# Swapping side chains on a nanobody against a Treponema HPt protein

The target is an HPt domain-containing protein from Treponema pedis.

Target sequence: MNEPDMLNKNEAIERLGGDEEIYLELLKTFLDVYKNDEKEAAALKFLLQGSAEKIIEDTEVCENVRKEAHKIKGAAYTVGANLLGHAALAIEAFFKDGNTSFNEESSDRLQSLLKEFSDIYEKTIMEIAKCIS

Starting nanobody, numbered sequentially like the target: QVQLQESGGGLVQAGGSLRLSCAASGSDSDGWSRGWYRQAPGKQREFVAISHDPLSAYAGSVKGRFTISRDNAKNTVYLQMNSLEPEDTAVYYCNVLLEPNDYWGQGTQVTVSA

In silico complex, binder last:
Amino acid sequence: MNEPDMLNKNEAIERLGGDEEIYLELLKTFLDVYKNDEKEAAALKFLLQGSAEKIIEDTEVCENVRKEAHKIKGAAYTVGANLLGHAALAIEAFFKDGNTSFNEESSDRLQSLLKEFSDIYEKTIMEIAKCIS
Amino acid sequence: QVQLQESGGGLVQAGGSLRLSCAASGSDSDGWSRGWYRQAPGKQREFVAISHDPLSAYAGSVKGRFTISRDNAKNTVYLQMNSLEPEDTAVYYCNVLLEPNDYWGQGTQVTVSA
């Protein structure tokens, strides 16, 4: 009986030629970027703390959120954070399906996706911190 | 539906340099993880470098000699290879990691003569 892994470490390490030390350096970089880089941390806050109602009111904000979801999806897969990648993909797909028109149902759906992303992100960060400690 | 086109391979003497390019079709390439792998005759394909800006990693055998970089406006990733050695002779493949699939180029030959 296994709990879901936030990090698919073996897959990610194999892509790096089996070098676990390189993988740990990549995880450290992931944390530094998303906690300390002003541009990337600010973009991440929209995904973690954003109001779906406020996001869908502004087409420019919608596109920015889609782009940031797309970027963190790729970063997540790169480090083997596949659940985080899937959560980011769902947010990206929400905007690709033309859900830029405001209504209560689409706003509620986006808010649910943002909550799921936020929950998975926090668990992922804790697992990364555990790996590099 | 990603199409990758490598270029820049060739014959070079030991100590020389080459720059490989990998152009990709499509938009939003700044959210893609891009990589370089190589396969020498009779060997398994091995990792060379990976980049998802600003994340990057290199195989130990090339660290300090090879640099991966990207031009998002052109959807192109580069591998700058300096201080080349005969052991670097291989077919070099670029790669894009997109869940659920990896996408691969056809490869470009790099030959380093003594």

Every structure and outcome here is a computational prediction, and none comes from an assay.

## Step 1

The swaps are D28L, L55P, Y58F and L97I. In the binder's CDR1, D28 pairs with target R66 and contacts H70. In CDR2, L55 rests against target T29, F30 and A75, and Y58 grazes I22. In CDR3, L97 meets target R15 and Y77.

According to the prediction, this variant binds about as well as the starting design, which remains the baseline. Binder L28 disengages and I97 loses Y77, but P55 adds target L26, T78 and V79. Gains and losses may cancel.

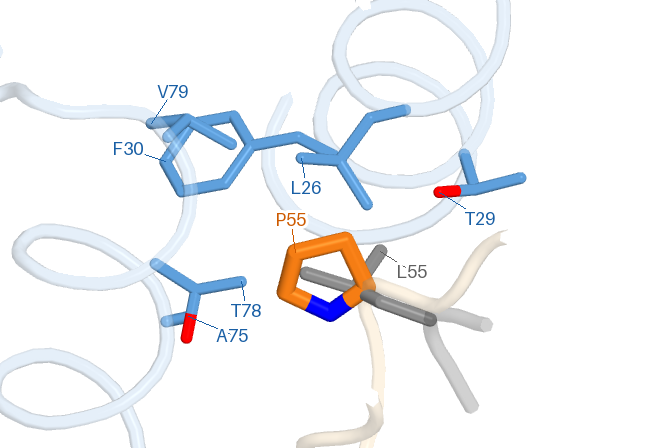
L55P near target L26, F30 and V79, with the old side chain gray, the new one orange and target residues blue. These views use one predicted model apiece and draw its polar contacts as dashes; the text counts only contacts that most of the models share.

## Step 2

Next come D30E, S56A, Y58W and E99R. Binder D30, S56 and Y58 only skim the target, while E99 in CDR3 lies against target Y77.

The model says the interface holds about steady, so the baseline stays. Binder R99 keeps Y77 and forms a salt bridge with target E11, but also approaches the positive R15, which may offset the attraction.

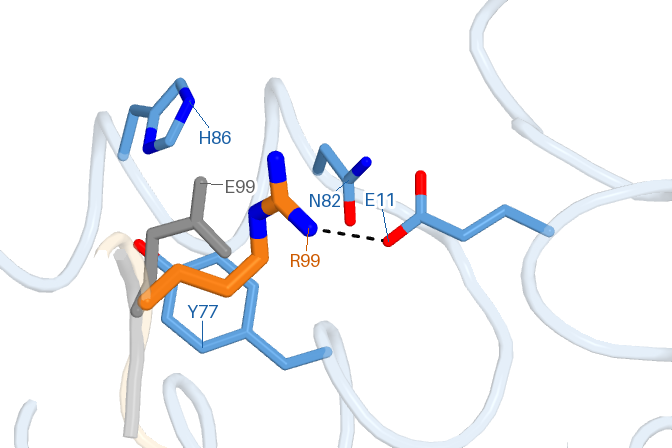
E99R with target E11, Y77, N82 and H86.

## Step 3

This step combines D28P, S33G, I50V and L97Y. Binder D28 holds target R66 and H70, S33 hydrogen-bonds to T78, I50 brushes L16 and T78, and L97 contacts R15 and Y77.

Predicted binding is impaired, and the swaps are dropped. Binder P28 and G33 make no lasting contacts, Y97 loses Y77, and H52 loses its bond to the target's K71 backbone. Together these losses probably outweigh new contacts, including a salt bridge from binder D53 to K71.

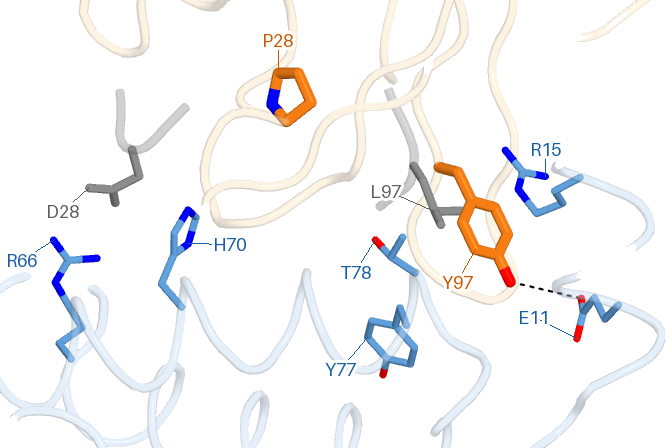
L97Y and D28P with target R15, R66, H70 and Y77.

## Step 4

The swaps are P54R and L98Q. Binder P54, in CDR2, sits against target V33, while L98 in CDR3 has no regular partner.

Computed affinity rises sharply, and this becomes the baseline. Binder R54 keeps V33 and forms a salt bridge with target D37, while Q98 stays unengaged. CDR1 also trades contacts, losing the R66 salt bridge but gaining hydrogen bonds to target H70 from D30 and G31.

Arginine is the likelier contributor, since its long stem can cover a valine while its tip reaches an acid, though neither swap is tested alone.

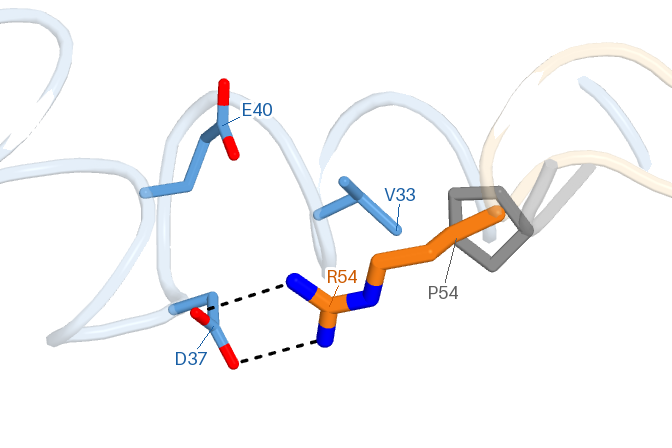
P54R with target V33, D37 and E40.

## Step 5

Now come D30S, G31L, W32D and H52Q. Binder D30 and the G31 backbone bond to target H70, and W32 leans on K73 and Y77. In CDR2, H52 bonds to the backbone of target K71 and A75.

Predicted affinity stands above the baseline's, so all four carry forward. Binder S30 lets go, D32 takes over bonding to H70, and L31 nestles against H70 and K71. Q52 preserves both backbone bonds. Leucine plausibly helps by covering surface that glycine cannot, but the credit is shared.

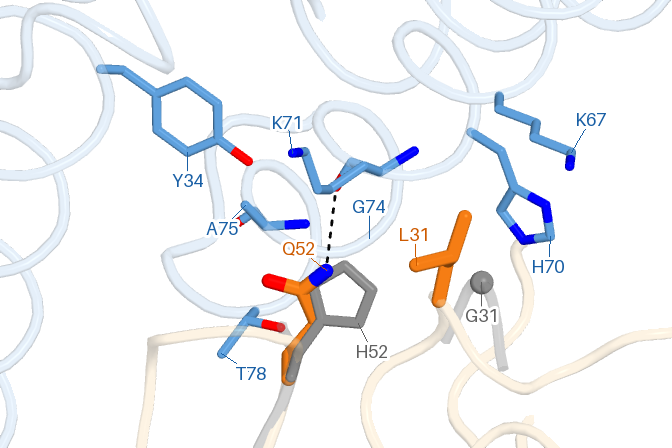
H52Q and G31L with target H70, K71, G74 and A75.

## Step 6

This step tries L31I, R54E, E99D and N101G. Binder L31 covers target H70 and K71, R54 holds V33 and D37, E99 meets Y77, and N101 is free.

The modelled grip is much looser, and the baseline stands. Binder E54 pairs with target K71 instead of D37, I31 only grazes H70, and D99 loses Y77. Reversing the charge at 54 is a likely cost, compounded by thinner packing.

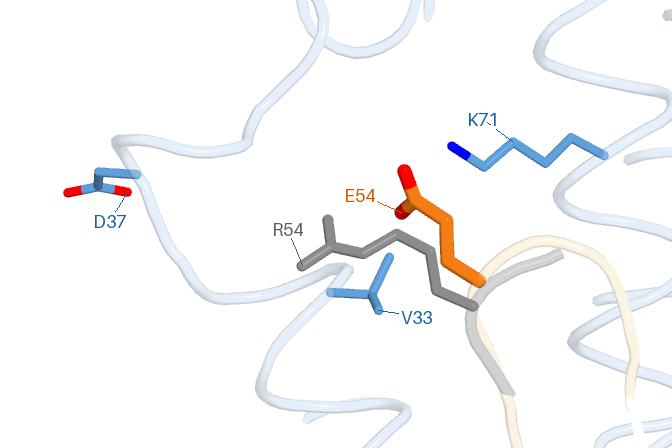
R54E with target V33, D37 and K71.

## Step 7

The swaps are D28A, L55V, Y58W and A59I. Binder L55 spans target T29, F30, A75 and T78. The others make glancing contacts, D28 with target H70, and Y58 and A59 with I22.

The prediction has this variant binding worse than the baseline, so it is set aside. Of leucine's partners, binder V55 keeps only F30, while adding L26. Valine may be too short to span this patch.

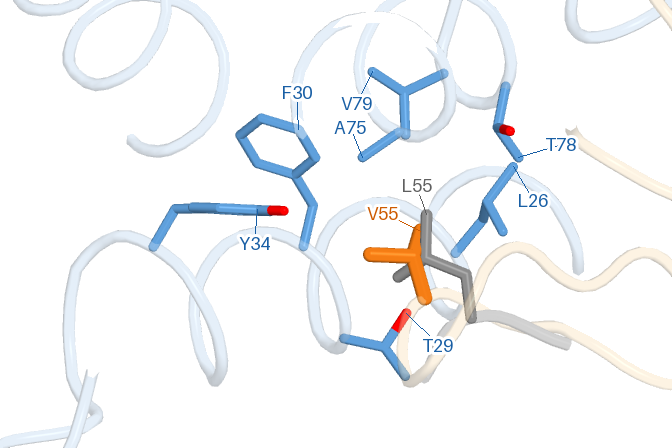
L55V with target L26, T29, F30, A75 and T78.

## Step 8

Next are L31M, D32E, Y58F and A59L. Binder L31 lies against target H70 and K71, D32 bonds to H70, and Y58 and A59 skim I22.

The model finds the interface about as strong as before, and the baseline is unchanged. Binder M31 keeps both partners, suggesting that another flexible, greasy side chain can serve. E32 loses its hydrogen bond, which therefore looks dispensable here.

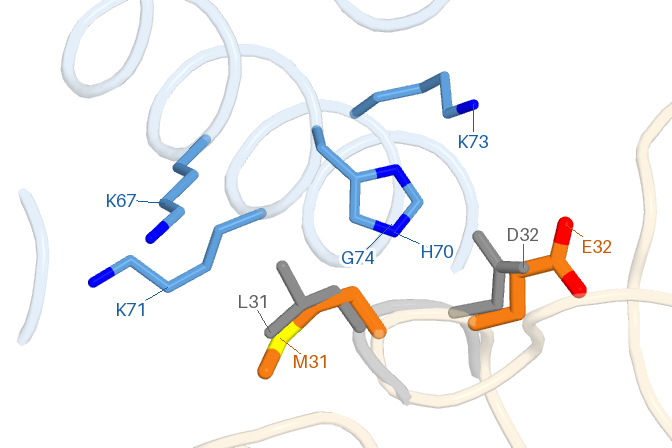
L31M and D32E with target H70, K71 and K73.

## Step 9

This set is D28S, D53L, L55V and Y58F. In CDR2, binder D53 rests against target K71 and L55 fills its patch around F30. D28 and Y58 are peripheral.

Predicted binding is badly impaired, and nothing is kept. The pose shifts: binder L53 meets target F30 and V33, V55 moves toward E25, and contacts with H70 and the K71 backbone are lost. A greasy residue at 53 may compete for the surface that L55 occupied.

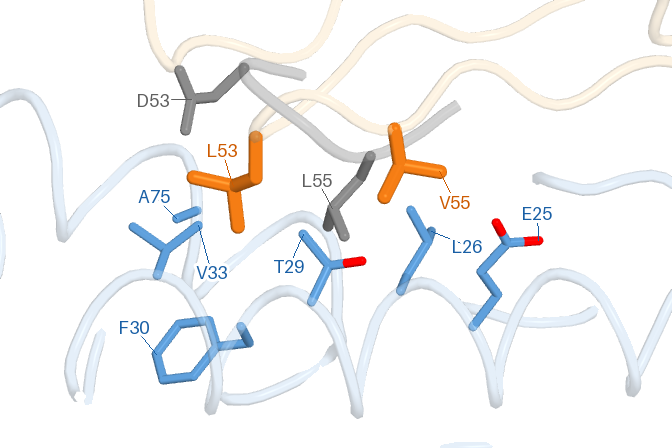
L55V and D53L near target E25, F30 and V33, with the old binder laid onto the new pose.

## Step 10

The swaps are I50N, R54Y, Y58S and E99D. Binder I50 contacts target L16, R54 pairs with D37, Y58 brushes I22, and E99 meets Y77.

Computed affinity falls steeply, leaving the baseline in place. Binder Y54 keeps V33 but cannot form the salt bridge, and polar N50 leaves L16. D99 gains a bond to target H86 but approaches the acidic E11. The lost bridge and hydrophobic contact are plausible causes.

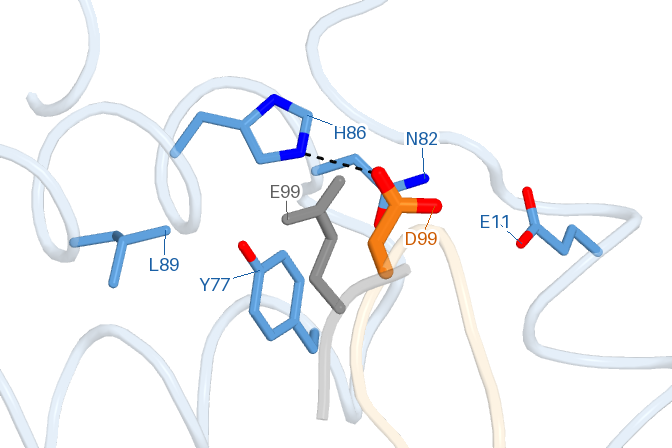
E99D with target E11, Y77, N82 and H86.

## Step 11

Here the pair is L31H and Q52P. Binder L31 covers target H70 and K71, and Q52 bonds to the backbone of K71 and A75.

Predicted affinity stands far below the baseline's, and both are discarded. Binder H31 keeps only K71, P52 makes neither bond, and R54 loses target D37. Proline has no hydrogen-bond donor and restricts the backbone, so it may unsettle CDR2 as a whole.

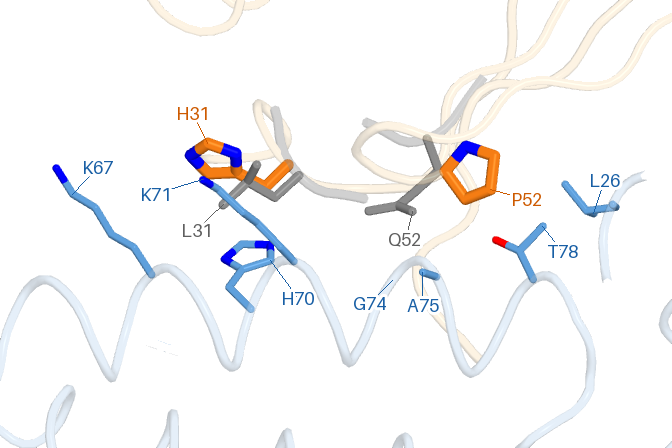
Q52P and L31H with target H70, K71, G74 and A75.

## Step 12

This step pairs L55Y with E99L. Binder L55 touches target T29, F30, A75 and T78, while E99 lies against Y77.

The modelled hold on the target is much looser, so the baseline stays. Binder L99 keeps Y77, but Y55 trades F30, A75 and T78 for E25 and L26. Q52 also loses its bond to target K71. Tyrosine is probably too bulky for leucine's spot.

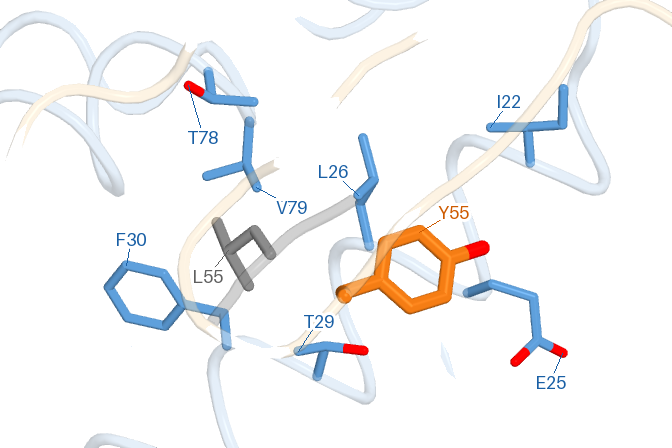
L55Y with target E25, L26, T29 and F30.

## Step 13

The swaps are L31G, S33E, Q52H and S56I. Binder L31 covers target H70 and K71, S33 bonds to T78, Q52 bonds to the K71 and A75 backbone, and S56 skims L26.

This variant is predicted to bind far worse, and the baseline remains. Binder E33 and H52 preserve their positions' hydrogen bonds, but G31 offers only a backbone bond to H70, and L97 loses target Y77. Lost packing may contribute, though the contacts don't fully explain so large a drop.

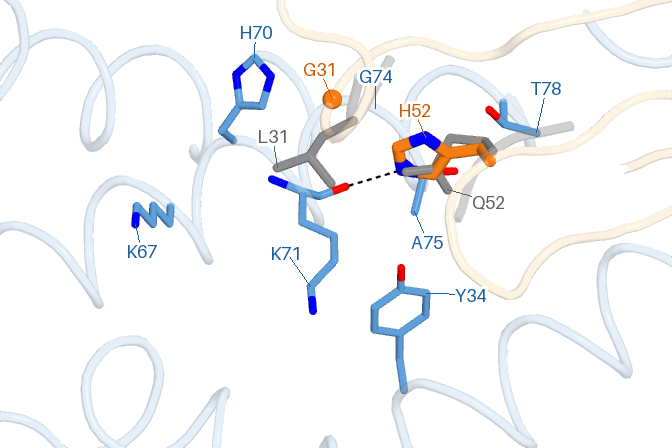
Q52H and L31G with target H70, K71, G74 and A75.

## Step 14

Now come A59P and L97I. Binder A59 grazes target I22, and L97 contacts R15 and Y77.

The model says the interface weakens greatly, so neither is kept. Binder I97 loses Y77, and L55 loses target T78. Since L97I was part of a neutral set in step 1, proline straining the backbone is a reasonable suspect, but the contacts don't settle it.

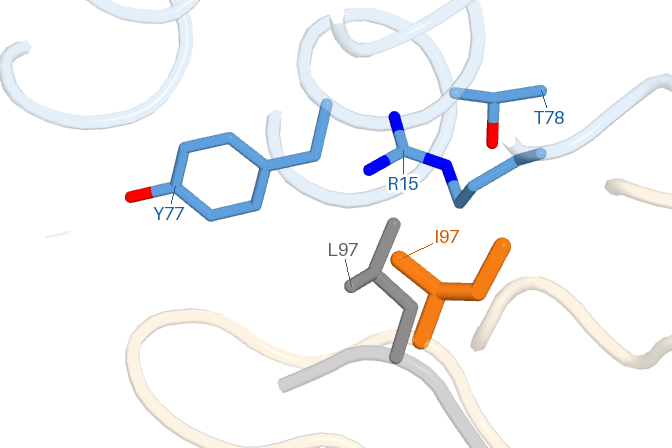
L97I with target R15, Y77 and T78.

## Step 15

The swaps are D32S, R54W, S56R and L97P. Binder D32 bonds to target H70, R54 holds V33 and D37, S56 brushes L26, and L97 meets R15 and Y77.

Predicted binding is severely impaired, and the baseline stands. The model cannot place this variant reliably, so there are no contacts to read. Removing the charge at 54 and putting proline into CDR3 could both hurt.

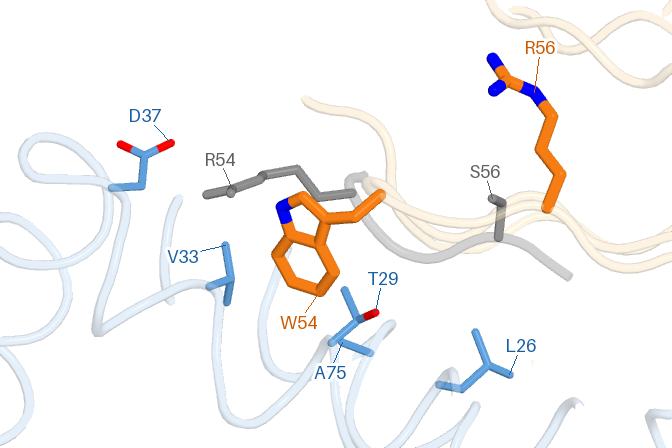
R54W and S56R with target L26, V33 and D37.

## What this target wants

The best design comes from step 5 and carries D30S, G31L, W32D, H52Q, P54R and L98Q. It is predicted to bind far better than the start, with a confidently modelled interface.

Final sequence: QVQLQESGGGLVQAGGSLRLSCAASGSDSSLDSRGWYRQAPGKQREFVAISQDRLSAYAGSVKGRFTISRDNAKNTVYLQMNSLEPEDTAVYYCNVLQEPNDYWGQGTQVTVSA

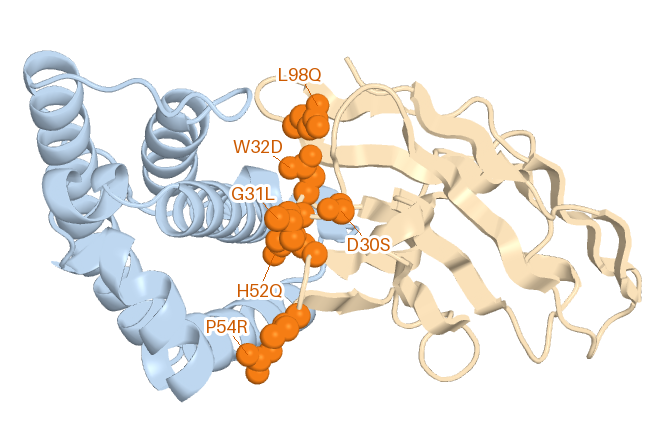
The final complex, with the target pale blue, the binder pale orange and changed side chains as orange spheres.

The predictions favor an interface centered on CDR2. Binder position 54 suits arginine, reaching past target V33 to D37. Position 55 suits leucine against target F30 and A75, although proline is tolerated in an early combination. Position 52 wants a hydrogen-bond donor, glutamine or histidine, for the target's K71 and A75 backbone.

Around that core, they favor leucine or methionine at binder 31, against target H70 and K71. The best design also keeps binder Y37, F47 and I50 by target R15 and L16, S33 bonded to T78, and L97 and E99 against Y77. Position 58 seems to accept different aromatics.

The predictions disfavor sets that replace R54, put valine or tyrosine at 55, make 53 greasy, or place proline at 52, 59 or 97. Because swaps always come in groups, these position-level lessons remain inferences.